# A minibinder for a PemK-like, MazF-like toxin

The target is a PemK-like, MazF-like toxin from a Lachnospira type II toxin-antitoxin system: MAANIKQGDIIEVVGIDFVPLVINNNENARDAKVMVCPIIDEDKNNDKHVYVEGEKIKGYACCDQVRRINLLAKQYKAIDHISYEDIAKITRTVNSMMNFF

The starting design is a 92-residue minibinder: SSLSKAELAAQKAELREALQAVADKFDEADEIDGFVYYLHAAGKRVIREFNKKHPLFLKLEEGRRFFARLMRRILRRFGFDFDGDDDDVFIN

Predicted complex (target, then binder):
């Protein structure tokens, strides 16, 4: 079902009008829910947007627009994958948004 | 400048219950737009209200460590992994 989608995958999802990048480290993929950022072409000079490169797809991962989506009833496929280094940049950027004091 | 053992335990339990309630609410929703933004806002509200009641807890190293471990566990529940010594990330 969603078992083959992993952190760093760029996916296509039927009915979704943006390009999702999967950012969660989900060892429990039973519920088919993923956390995604949109990848956009434009550099908006936003410090929460992280430049990433896959094999074919490159752009800016919008870490300020993280969405939880449920893939269970959707048609989807992995179309690319970003490097571990780019995953680490995204993780640090998301962590920086979690300052509670 | 310090809390009794009983006070510390009670305040840990209160903070855990409040933050877990936020996490449970987010886990109930099937899909969420702006997940990090809204989770952060809800967490800040809990912390602000907690600090009004218990102004010393998060000034103590043990309180900050407890908060960091708790938040790391909550965020890991949603697939966000915080490796290493990340206590400063959540607090400053």

The site spans the target's Val66 to Asn70 stretch and nearby Met35, the loop around Asn25, the helix bearing Val94 and Asn95, and the tail from Met98 to Phe101. All structures and binding effects here are computed, not measured. Each step mutates the binder's working design, the best so far, and is compared with it.

## The central strand and its flanks

Step 1 changes phenylalanine 35 to histidine and phenylalanine 82 to tryptophan. Computed binding is much weaker. Binder Phe35 had rested on target Met35, Val66 and Arg68, and Phe82 on target Asn95. The variant has no reliable pose, and the mutations' effects cannot be separated.

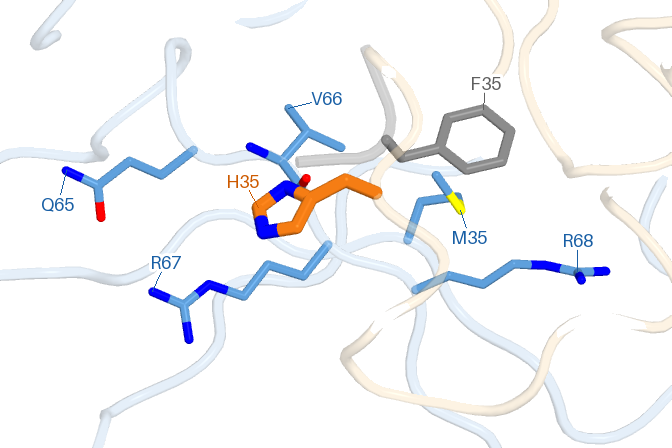
Phenylalanine 35 to histidine, with the old side chain gray, the new one orange, and target Met35, Val66 and Arg68 blue. In every panel, a dashed line is a polar contact in that particular model; a bond that most other predictions lack is treated as absent in the text.

Step 2 changes aspartate 81 to asparagine and phenylalanine 90 to methionine. The binder is predicted to outperform the working design, and both mutations carry forward. The contacts do not explain why: position 81 loses its hydrogen bond to target Asn25, and position 90 lets go of target Met98 and Phe100.

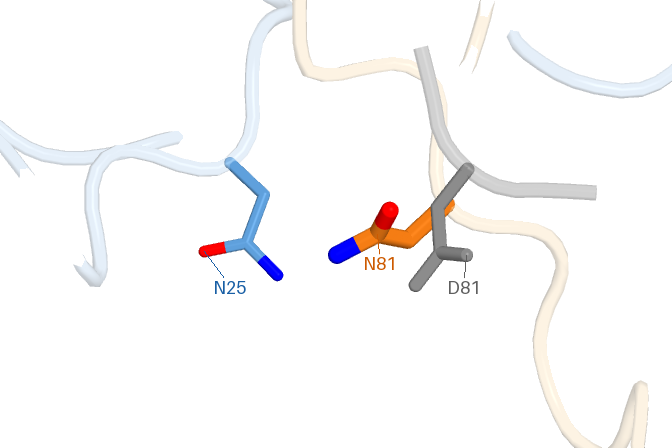
Aspartate 81 to asparagine, beside target Asn25.

Step 3 changes phenylalanine 35 to histidine alone. This is expected to make the binder bind far worse. Histidine loses the packing on target Met35 and the backbone hydrogen bond to Val66, which it now only grazes. A smaller, polar ring probably suits this greasy patch poorly.

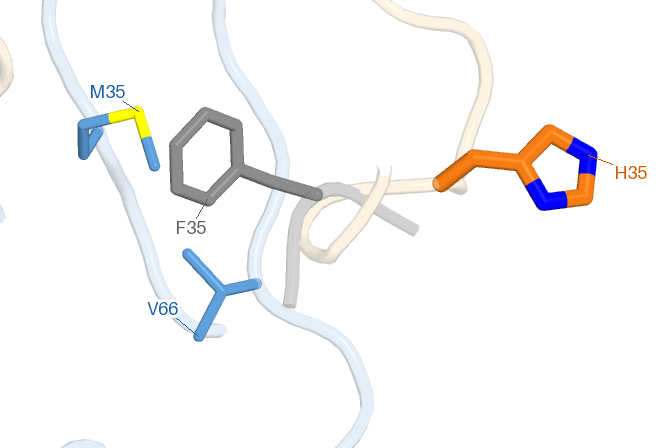
Phenylalanine 35 to histidine, beside target Met35 and Val66.

## The target's tail and the adjoining surface

Step 4 changes arginine 64 to lysine. The result is a better predicted binder and becomes the working design. Both side chains are positive and both lie against target Phe101, so the contacts leave the gain unexplained.

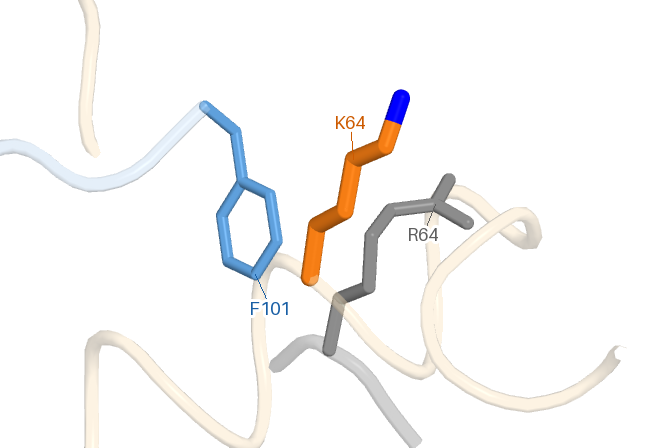
Arginine 64 to lysine, beside target Phe101.

Step 5 changes glycine 34 to tyrosine, histidine 40 to phenylalanine and methionine 71 to tyrosine. Together they sharply reduce modelled binding. Tyr34 gains contact with target Gln65, but Tyr71 loses target Met98. Phe40 still packs on the tail, yet its ring cannot donate histidine's hydrogen bond to the target's Asn99 backbone. Any of the three could be responsible.

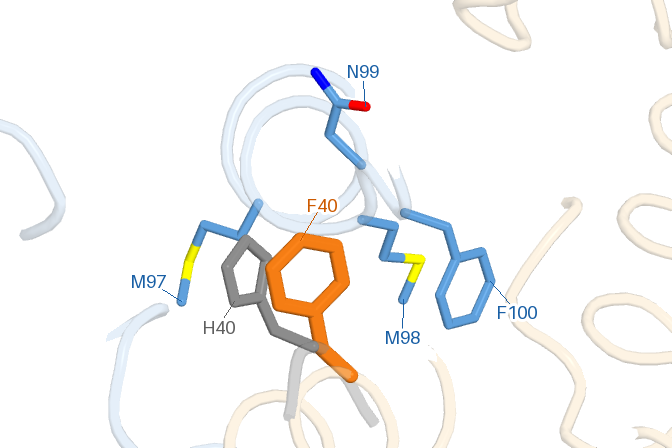
Histidine 40 to phenylalanine, beside target Met98, Asn99 and Phe100.

Step 6 changes lysine 44 to tyrosine and phenylalanine 78 to tyrosine. The predicted effect is that binding gets weaker. Tyr44 keeps the contact with target Phe100, and Tyr78 adds target Met35 to its contact with Arg68. However, binder Asp27 loses its salt bridge to Arg68, which may outweigh the extra packing.

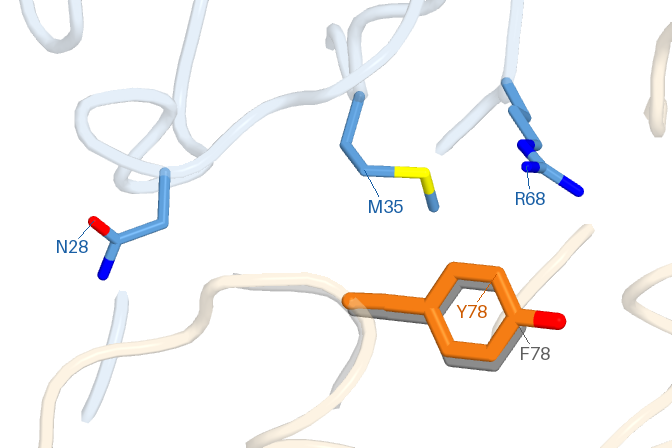
Phenylalanine 78 to tyrosine, beside target Met35 and Arg68.

## The target's helix and neighboring loops

Step 7 changes leucine 58 to phenylalanine, asparagine 81 back to aspartate and phenylalanine 82 to leucine. Computed binding is tighter, and all three carry forward. Phe58 still meets target Phe101, and Leu82 still meets target Thr91 and Asn95. Asn81 had bonded only to target Asn25, whereas Asp81 hydrogen-bonds to Gln7, Asn25 and Tyr84. That network plausibly helps, though no variant isolates it.

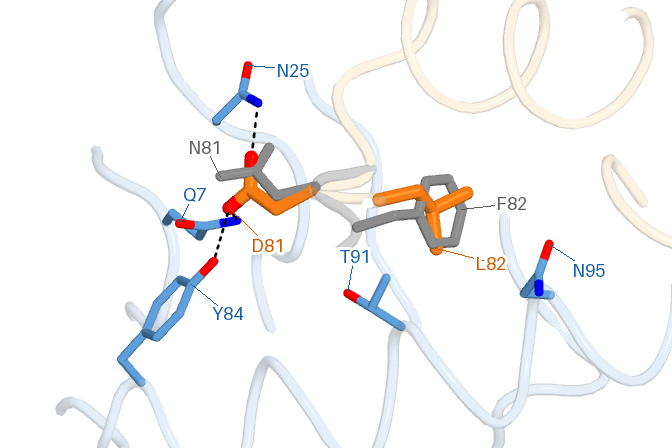
Asparagine 81 to aspartate and phenylalanine 82 to leucine, among target Gln7, Asn25, Tyr84, Thr91 and Asn95.

Step 8 changes leucine 75 to alanine. The binder is predicted to underperform the working design by a wide margin. Leucine lies against target Asn95 and Met98, while alanine keeps no lasting contact. A methyl group is probably too short to fill this space.

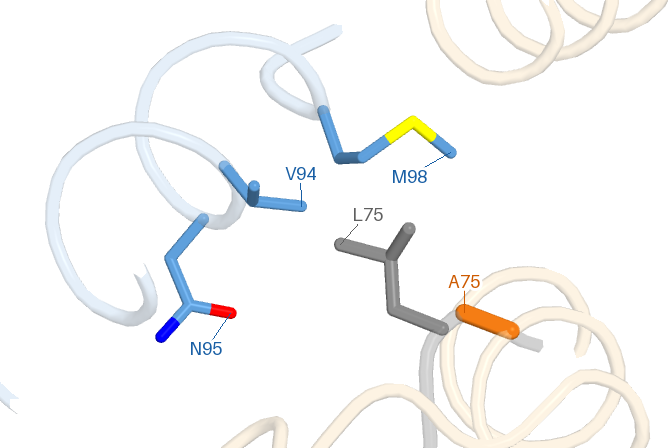
Leucine 75 to alanine, beside target Asn95 and Met98.

## The binder's second helix and the surrounding interface

Step 9 changes lysine 44 to proline. This is expected to make binding far worse. Lysine had packed against target Phe100, and the variant cannot be placed with confidence. Proline lacks a backbone amide hydrogen and may disrupt the binder's second helix.

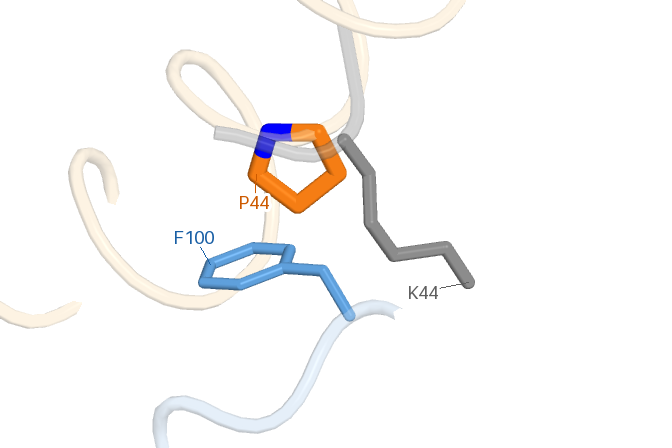
Lysine 44 to proline, laid onto the earlier design's pose beside target Phe100.

Step 10 changes phenylalanine 35 to leucine and leucine 75 to methionine. The result is a much poorer predicted binder. Leu35 keeps target Met35 and the backbone bond to Val66, but no longer packs on Val66. Met75 keeps target Met98 but loses Asn95. Both remain hydrophobic, which suggests that shape matters too in at least one of these positions.

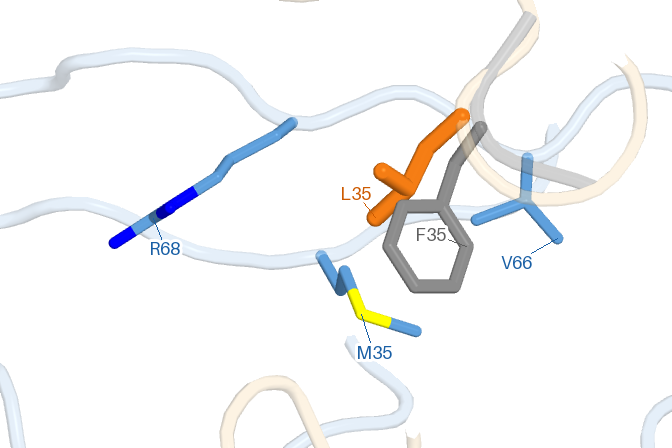
Phenylalanine 35 to leucine, beside target Met35, Val66 and Arg68.

Step 11 changes phenylalanine 80 to alanine, which reduces modelled binding. The ring had nestled among target Ile23, Met35, Thr91 and Val94. Alanine makes only a backbone hydrogen bond to target Asn95, apparently too little to repay leaving that largely nonpolar pocket empty.

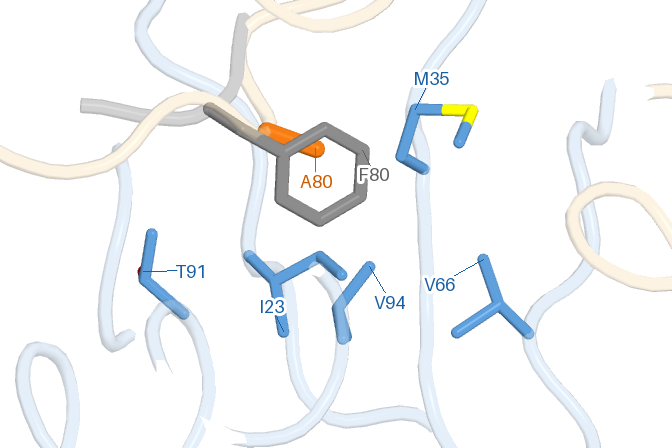
Phenylalanine 80 to alanine, among target Ile23, Met35, Thr91 and Val94.

## Around the target's Arg68

Step 12 changes isoleucine 32 to glycine. Binding is predicted to get much weaker. The backbone hydrogen bond with target Arg68 survives, but the packing against it goes, and binder Asp30 loses hold of target Asn70. Glycine's flexibility may loosen the whole binder loop.

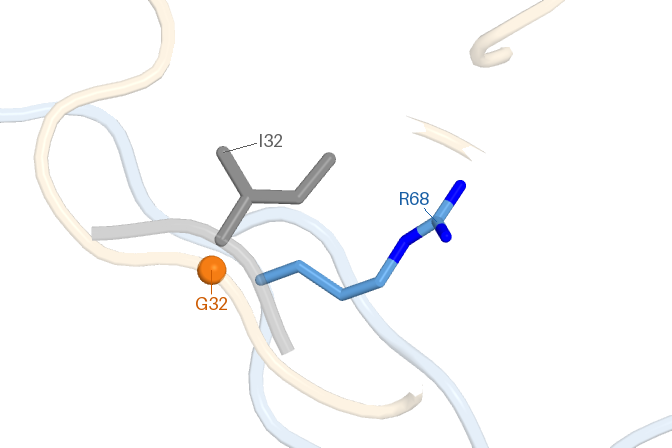
Isoleucine 32 to glycine, beside target Arg68.

Step 13 changes arginine 76 to aspartate and phenylalanine 78 to methionine. Computed binding is far weaker. Met78 only brushes target Arg68, where the ring had packed, and binder Asp27 again loses its salt bridge. Position 76 has no lasting target contact either way, though its charge reversal could still contribute.

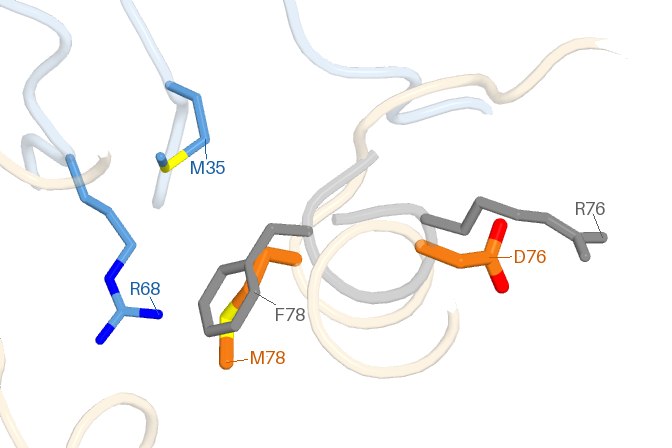
Arginine 76 to aspartate and phenylalanine 78 to methionine, with target Met35 and Arg68.

## The hydrophobic surface and its polar rim

Step 14 changes aspartate 33 to glutamine, histidine 40 to leucine and aspartate 81 to threonine. The binder is predicted to fall far short of the working design. Position 33 stays marginal to the interface. Leu40 keeps its packing but loses the bond to the target's Asn99 backbone, and Thr81 bonds only to target Asn25. Either polar loss could matter.

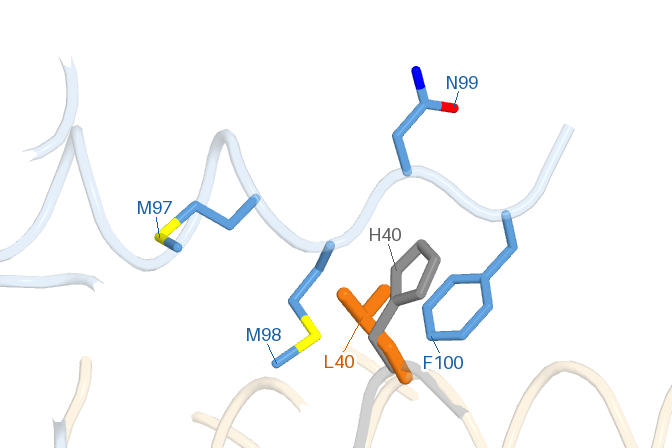
Histidine 40 to leucine, beside target Met98, Asn99 and Phe100.

Step 15 changes phenylalanine 26 to tyrosine, phenylalanine 35 to tyrosine and histidine 40 to isoleucine. These are expected to make binding much worse. Position 26 still just skims target Arg68. Tyr35 gains packing and a hydrogen bond with Arg68 but stops packing on target Val66, while Ile40 loses the bond to target Asn99. The pose also shifts, further obscuring individual effects.

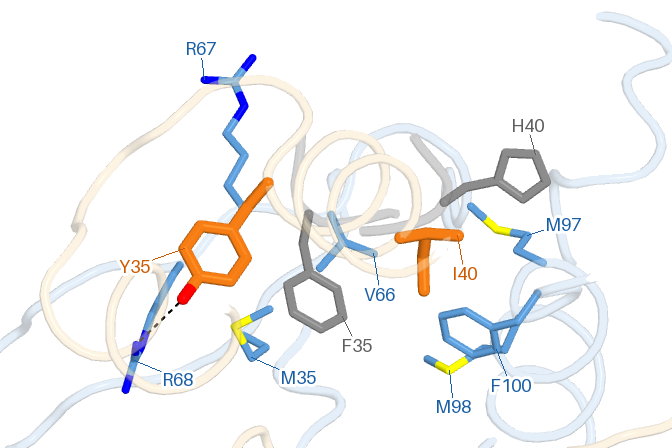
Histidine 40 to isoleucine and phenylalanine 35 to tyrosine, with target Met35, Val66, Arg68, Met98 and Phe100.

Step 16 changes phenylalanine 80 to lysine. The result is a far poorer predicted binder. Lysine abandons the ring's pocket apart from a glancing contact with target Thr91, and binder Asp81 loses its bonds to target Gln7 and Asn25. Burying a charge here is probably costly, and the disturbed neighbor may explain why lysine fares worse than alanine.

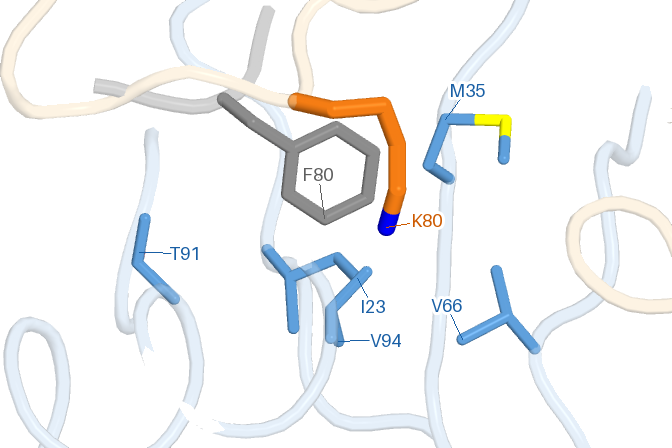
Phenylalanine 80 to lysine, among target Ile23, Met35, Thr91 and Val94.

Step 17 changes valine 36 to tryptophan and methionine 71 to isoleucine. The pair greatly reduces modelled binding. Ile71 keeps target Phe100, and Trp36 adds target Met35 and Val94 to valine's contacts with Val66, Met97 and Met98. Meanwhile, binder Asp30 and Glu31 lose contacts with target Asn70. The bulky indole may displace the binder, though its effect is not isolated.

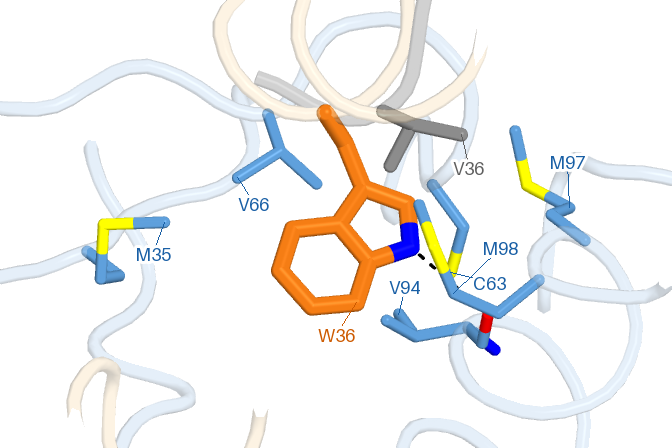
Valine 36 to tryptophan, among target Met35, Val66, Val94, Met97 and Met98.

## The resulting complex

The best design overall comes from step 7: SSLSKAELAAQKAELREALQAVADKFDEADEIDGFVYYLHAAGKRVIREFNKKHPLFFKLEEGKRFFARLMRRILRRFGFDLDGDDDDVMIN

It differs from the start at Phe58, Lys64, Leu82 and Met90. Its predicted binding is far better, and its interface is modelled with confidence.

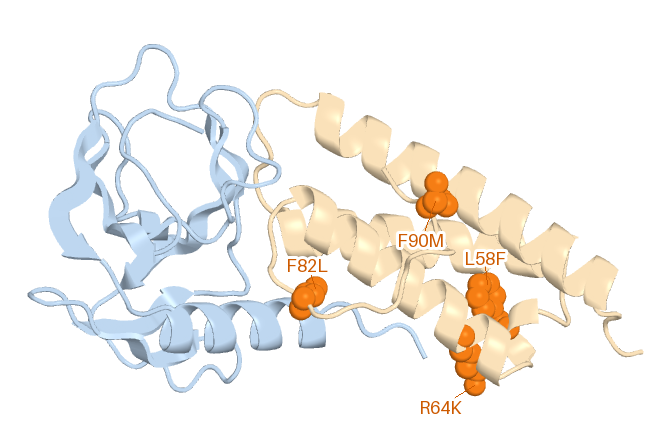
The whole final complex, with the target pale blue, the binder pale orange and side chains that differ from the start as orange spheres.

## What this target wants

The predictions favor well-fitted hydrophobic side chains on the binder. Single mutations support Phe35 against target Met35 and Val66, Phe80 in the pocket by target Ile23 and Val94, Leu75 against target Met98, and Ile32 against target Arg68. Lysine is preferred to arginine at binder position 64, where it joins Ile47, Phe58 and Phe67 around target Phe101.

With less direct evidence, they favor keeping the polar contacts: binder His40 to the target's Asn99 backbone, Asp81 to target Gln7, Asn25 and Tyr84, and Asp30 and Glu31 to target Asn70. Binder Asp27 pairs with target Arg68, a salt bridge lost in both variants that replace Phe78.

They disfavor shrinking the hydrophobic anchors, putting histidine at binder position 35 or lysine at 80, and placing proline at 44 in the second helix. Extra bulk calls for caution, since new contacts repeatedly come with losses elsewhere and weaker predicted binding.